Side-chain edits in a minibinder against a bacterial ketosteroid isomerase-related protein

The site on this bacterial ketosteroid isomerase-related protein poses a mixed chemical problem: long, charged side chains lie beside loops rich in alanine and proline, and a binder must accommodate both on one surface. The starting design is a 75-residue minibinder that faces the site with its first and third helices. All structures and effects on binding described here come from computational prediction, not from laboratory measurement.

Target sequence: MKSAAQEILESANAEMAAGNPEGFLAYCTDDIRWEMVGDTLLVGKAAVLAWAKRTYAVAPPQFTADLWIVEHDWLAVHGEITVQDPERGPVHSKYCDLWRIRDGKLAELRAFAIEVA

Starting binder sequence: NAERVEELFDKFFDFRQAAVREARTGKMTEEEKKETLKEAEKLAQEFLDAASDEDEDDKKLVRAAIRYLEDLLFN

Structure prediction before any mutation:
């Protein structure tokens, strides 16, 4: 049986995979914090949207989730992601995303992504 | 100006991502493929005409997105 947190994120992720970052953000709080750990922090839906449209401009991301850990209002997801780079073609990474849920919405992301061969 | 350039990027992105979704269905006729690529190229050109040297990263994205769409439609 899936947790409510997992169902929320799976629904949101389906929108991103379909190339609809606005649809993803409908599952987020207005003050969403989106941290790419070791890189940058984006705050608010407008910043995340602009970033997502550029990062996924060539094609929607292809990703899987193979491990789900839920503890109170936190959710950790491990998986793999492929993003089409304008110069390099497909770039493959393993990721671990740490999400916080607030009032049934995605409120915070701490994303750890490591490119793999 | 920067606001106009961003609006044109968004307009291109929205159309082009919808085109990718439709192309992946495998149900487009040859005429639909040609018309879709032509419209995507038109929107891309509107963005490229308005963009400046400061937008070079976005220009690379738009050009790559068109190449990806063309390959998806016809290969």
């Amino acid at each position: 049986m899936k947790s409510a947190a997992q169902e929320i994120l799976e629904s949101a992720n389906a929108e991103m995979a379909a190339g609809n970052p606005e649809g993803f953000l409908a599952y987020c709080t207005d003050d969403i914090r989106w941290e790419m750990v070791g890189d940058t922090l984006l705050v608010g839906k407008a910043a995340v949207l602009a970033w997502a449209k550029r990062t996924y401009a060539v094609a929607p991301p292809q990703f899987t989730a193979d491990l789900w850990i839920v503890e109170h209002d936190w959710l950790a997801v491990h998986g793999e992601i492929t993003v089409q780079d304008p110069e390099r073609g497909p770039v493959h990474s393993k990721y671990c995303d740490l999400w916080r849920i607030r009032d049934g919405k995605l409120a915070e992301l701490r994303a750890f992504a490591i490119e793999v061969a | 100006n920067a606001e106009r350039v961003e609006e044109l990027f968004d307009k291109f992105f929205d159309f082009r991502q919808a085109a990718v979704r439709e192309a992946r269905t495998g149900k487009m006729t040859e005429e639909e493929k040609k018309e879709t690529l032509k419209e995507a190229e038109k929107l891309a050109q509107e963005f490229l005409d308005a963009a400046s040297d400061e937008d070079e990263d976005d220009k690379k994205l738009v050009r790559a997105a068109i190449r990806y769409l063309e390959d998806l439609l016809f290969n």

Each trial edits the binder and is compared with the current lead, initially the starting design.

In trial 1, p.Leu61Ala is predicted to be deleterious. Leucine on helix 3 rests against target Arg54, Ala57 and Pro86, whereas alanine only grazes Ala57, Val58 and Pro86. The methyl group probably leaves this space underfilled, and new contacts from binder Arg16 and Ala65 do not compensate.

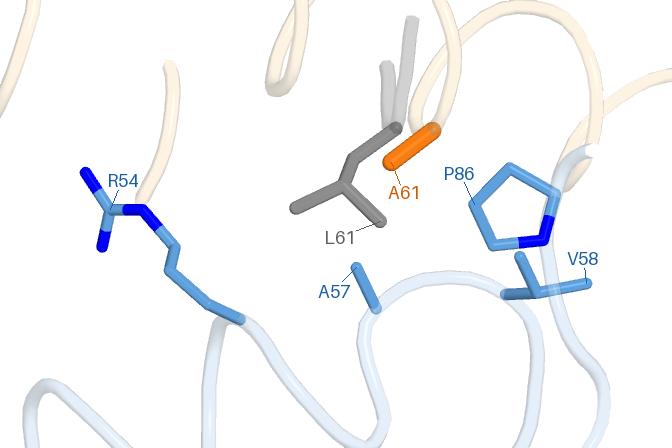
The p.Leu61Ala edit, with the old side chain in gray, the new one in orange, and target Arg54, Ala57, Val58 and Pro86 in blue. Dashes in these pictures mark polar contacts in a single prediction; the text counts only contacts that most of the models share.

Trial 2, p.Ser52Gly, is predicted to be neutral and is not retained. Neither residue makes a lasting contact with the target from this binder loop.

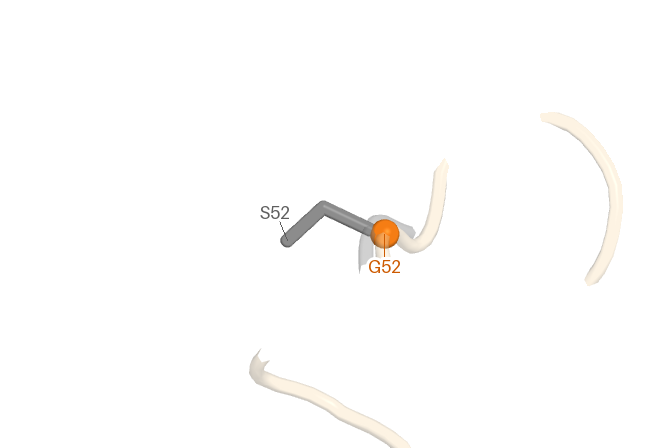
The p.Ser52Gly edit, with no target residue near enough to draw.

The p.Phe9Asn edit of trial 3 is expected to reduce affinity. The ring on helix 1 lies against target Lys53 and Arg54, presumably using their hydrocarbon stems, and the small, polar asparagine holds neither. The salt bridges from binder Glu6 and Asp10 also disappear, suggesting that the ring helps position the surrounding charges.

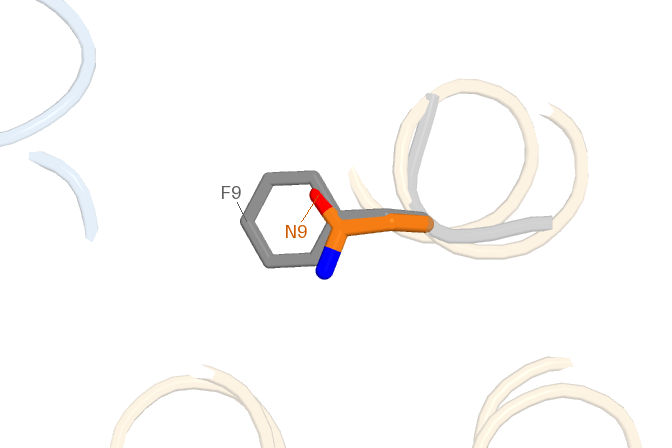
The p.Phe9Asn edit, with the old binder superposed on the new pose and no target residue near enough to draw.

In trial 4, p.Tyr68Phe is computed to be unfavorable. The helix 3 ring still meets target Val58 and Ala59 but loses Gln84. Since only the hydroxyl is removed, its extra reach or polarity probably suits that glutamine.

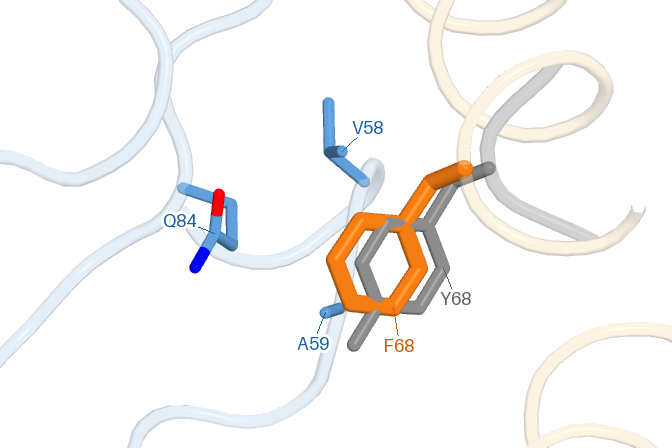
The p.Tyr68Phe edit beside target Val58, Ala59 and Gln84.

At the same position, p.Tyr68Met in trial 5 is predicted to be strongly deleterious. Methionine keeps only Val58 among the tyrosine's target partners, and binder Phe9, Phe13 and Arg16 lose some packing. A flexible chain appears to cover this patch less well than a broad ring.

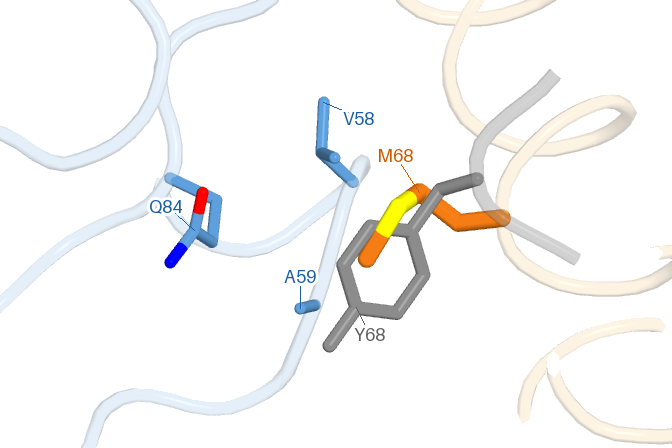
The p.Tyr68Met edit beside target Val58, Ala59 and Gln84.

Trial 6 introduces p.Lys60Met, which is expected to reduce affinity. On helix 3, a salt bridge to target Glu87 gives way to packing against Pro86 and Glu87, while binder Phe9 and Phe13 shed contacts. The cost may reflect the missing charge, the loosened aromatic packing, or both.

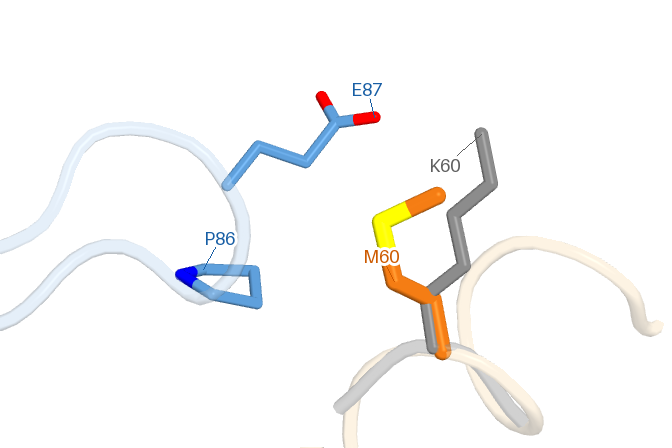
The p.Lys60Met edit near target Pro86 and Glu87.

For p.Asp58Gln in trial 7, the computed effect is highly unfavorable. The helix 3 aspartate forms a salt bridge with target Arg54, but neutral glutamine finds no stable partner. Binder Glu6 and Phe9 also lose that arginine, so the carboxylate may hold it in place for them.

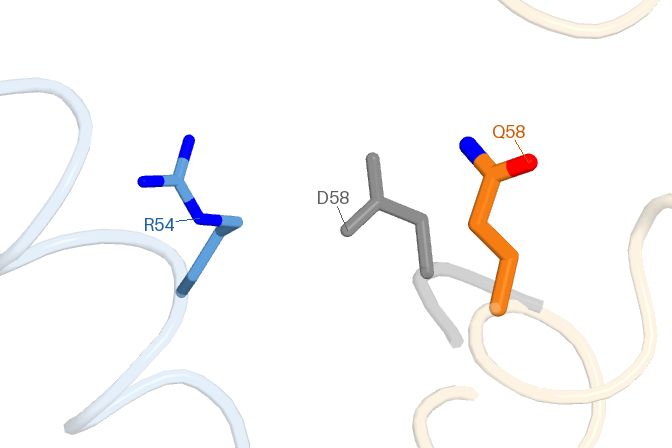
The p.Asp58Gln edit near target Arg54.

The charge reversal p.Glu6Lys, in trial 8, is predicted to be neutral and is not carried forward. Helix 1 loses its salt bridges to target Arg54 and Lys53, along with the packing of binder Phe9. Meanwhile binder Gln17, Arg24 and Lys60 gain contacts with target Ala57, Pro60 and Glu87, respectively, which may offset those losses.

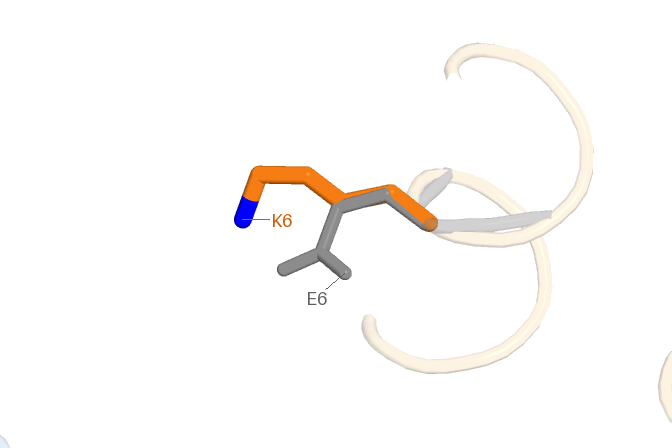
The p.Glu6Lys edit, with the old binder superposed on the new pose and no target residue near enough to draw.

In trial 9, p.Arg24Thr is expected to reduce affinity sharply. This helix 1 arginine only brushes target Ala59 and Pro60, and threonine makes no persistent contact. Binder Phe9 loses target Lys53 and binder Tyr68 loses target Gln84, but the local contacts do not explain so large an effect.

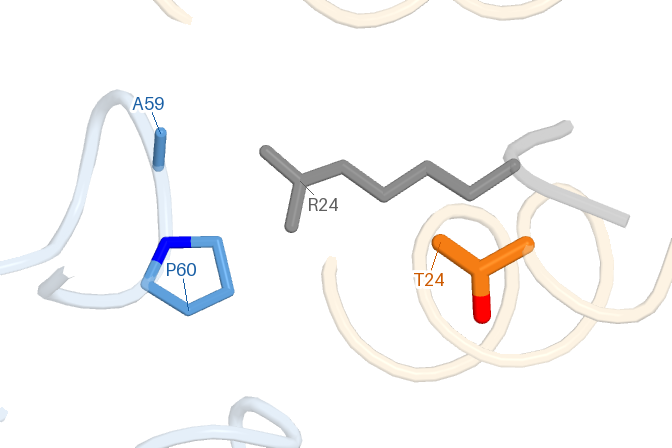
The p.Arg24Thr edit near target Ala59 and Pro60.

Trial 10, p.Gln17Phe, is computed to be highly unfavorable. Glutamine on helix 1 hydrogen-bonds to the backbone of target Tyr56. Phenylalanine cannot, and instead leans on target Pro21 and Lys53, while binder Phe9, Asp10 and Phe13 lose contacts with those residues. The new ring seems to compete with its neighbors for the same surface.

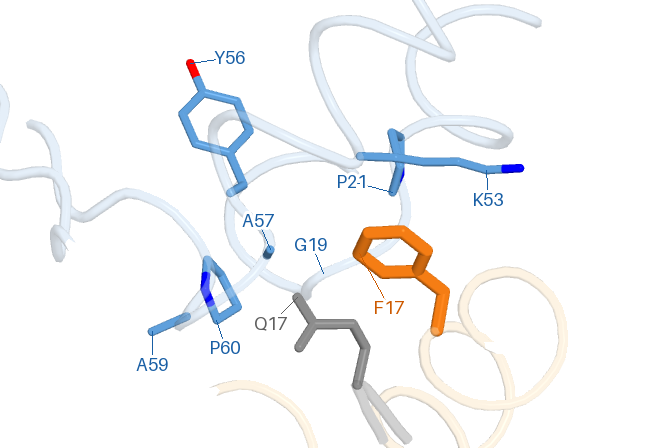
The p.Gln17Phe edit among target residues including Pro21, Lys53 and Tyr56.

A strongly deleterious effect is predicted for p.Phe13Ala in trial 11. From helix 1, phenylalanine spans target Pro21, Lys53 and Ala57, none of which alanine engages. A new hydrogen bond from binder Gln17 to the backbone of target Gly19 is apparently a poor substitute for buried nonpolar surface.

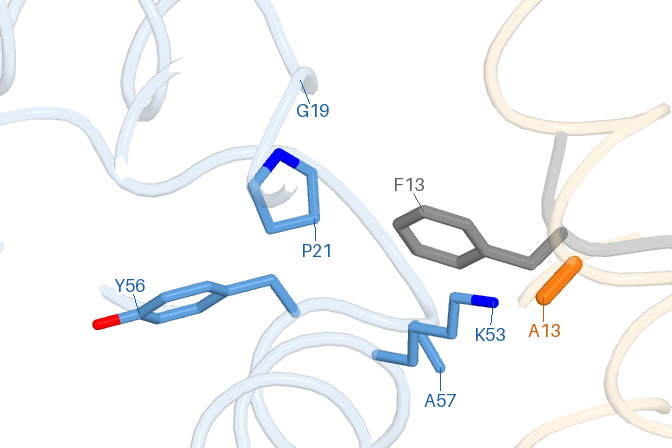
The p.Phe13Ala edit among target residues including Pro21, Lys53 and Ala57.

In trial 12, p.Val20Ile is expected to enhance affinity. Valine on helix 1 scarcely reaches target Pro60, whereas isoleucine settles against it. One additional carbon plausibly closes a gap to the nonpolar proline ring while preserving the branched shape. This variant becomes the current lead.

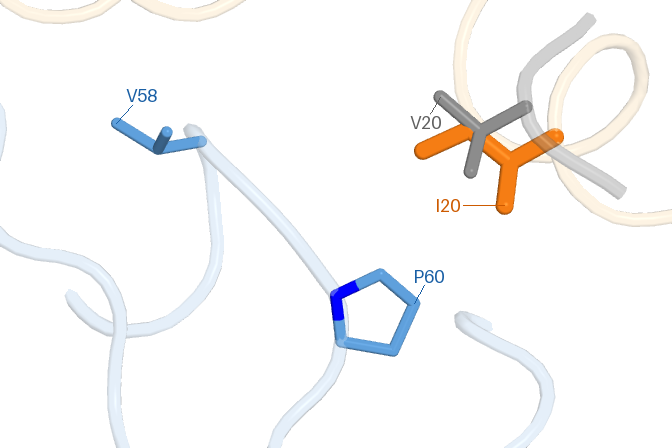
The p.Val20Ile edit beside target Val58 and Pro60.

Trial 13 adds p.Phe13Tyr to the current lead and is computed to be unfavorable. Tyrosine keeps target Pro21 and Lys53 but loses Ala57. Its hydroxyl may be awkward to accommodate in these largely nonpolar surroundings, shifting the ring.

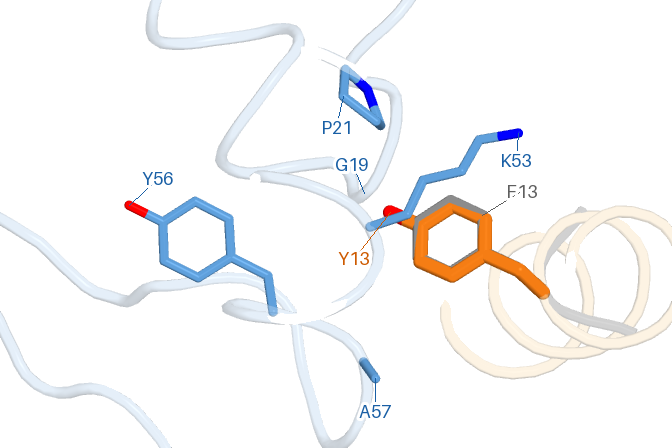
The p.Phe13Tyr edit among target residues including Pro21, Lys53 and Ala57.

The p.Leu61Val edit of trial 14 is predicted to be strongly deleterious. Valine retains target Ala57 and Pro86 but, like alanine earlier, loses Arg54. Leucine's reach therefore seems important, and valine's lower helix propensity may add to the penalty.

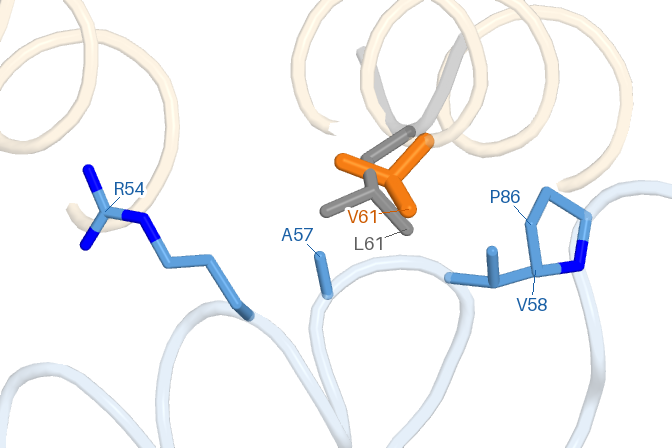
The p.Leu61Val edit beside target Arg54, Ala57, Val58 and Pro86.

In trial 15, p.Glu6Gln is expected to reduce affinity. The salt bridge to target Arg54 becomes a hydrogen bond, probably a weaker attraction. Charge alone cannot be the rule, since lysine is tolerated here in the starting design, but that edit brings new contacts elsewhere and this one brings none.

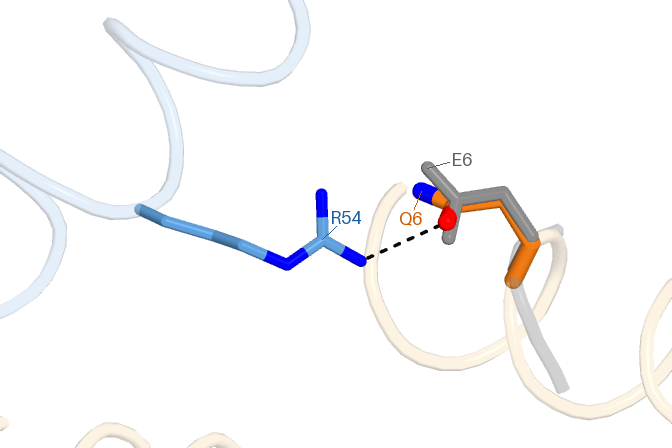
The p.Glu6Gln edit near target Arg54.

Trial 16, p.Arg16Asn, is predicted to be beneficial. Arginine on helix 1 hydrogen-bonds to the backbone of target Ala57 and Val58 and lies against Val58, while asparagine only skims both. However, binder Asp10 now packs against target Lys53, and binder Gln17 meets target Pro60 and recovers its hydrogen bond to the Tyr56 backbone. The shorter side chain may let its neighbors seat more closely. The edit is retained.

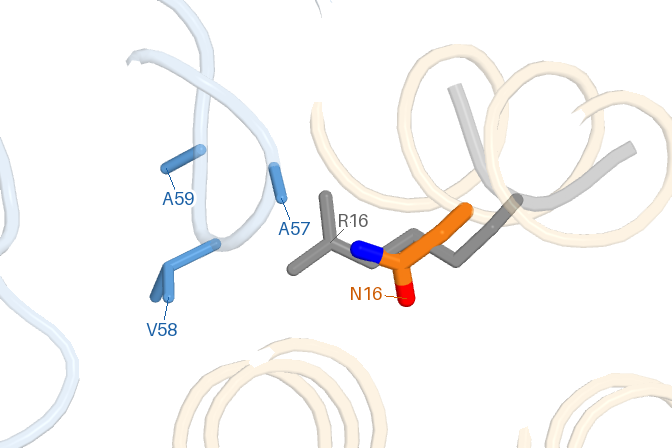
The p.Arg16Asn edit beside target Ala57, Val58 and Ala59.

The best design overall is p.Arg16Asn + p.Val20Ile, which is computed to be far more favorable than the starting design and has a confidently predicted interface.

Final binder sequence: NAERVEELFDKFFDFNQAAIREARTGKMTEEEKKETLKEAEKLAQEFLDAASDEDEDDKKLVRAAIRYLEDLLFN

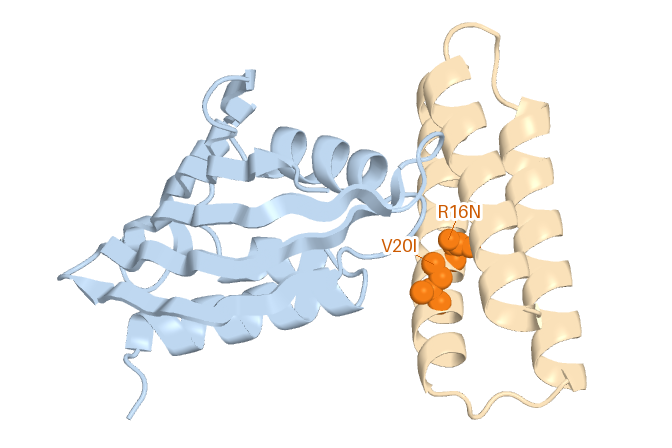
The whole final complex, with the target in pale blue, the binder in pale orange and the side chains that differ from the start as orange spheres.

Against this target, the predictions favor well-fitted nonpolar side chains flanked by complementary charges. On binder helix 1, these are Phe9 against target Lys53 and Arg54, Phe13 across target Pro21, Lys53 and Ala57, and Ile20 against target Ala59 and Pro60. On helix 3, they are Leu61, long enough to reach target Arg54, and Tyr68, with both ring and hydroxyl. Binder Asp58 and, less strictly, Glu6 supply acids for target Arg54, while the unedited Asp10 pairs with target Lys53.

Elsewhere on the binder, the predictions favor a hydrogen-bonding glutamine at position 17, asparagine over arginine at 16, and keeping Arg24, which meets target Gln62 in the final complex. Lysine is preferred to methionine at binder position 60, although its salt bridge is not among the final contacts. The changes to avoid are shrinking the large nonpolar side chains, neutralizing Asp58, adding a hydroxyl to Phe13 and placing a bulky ring at position 17.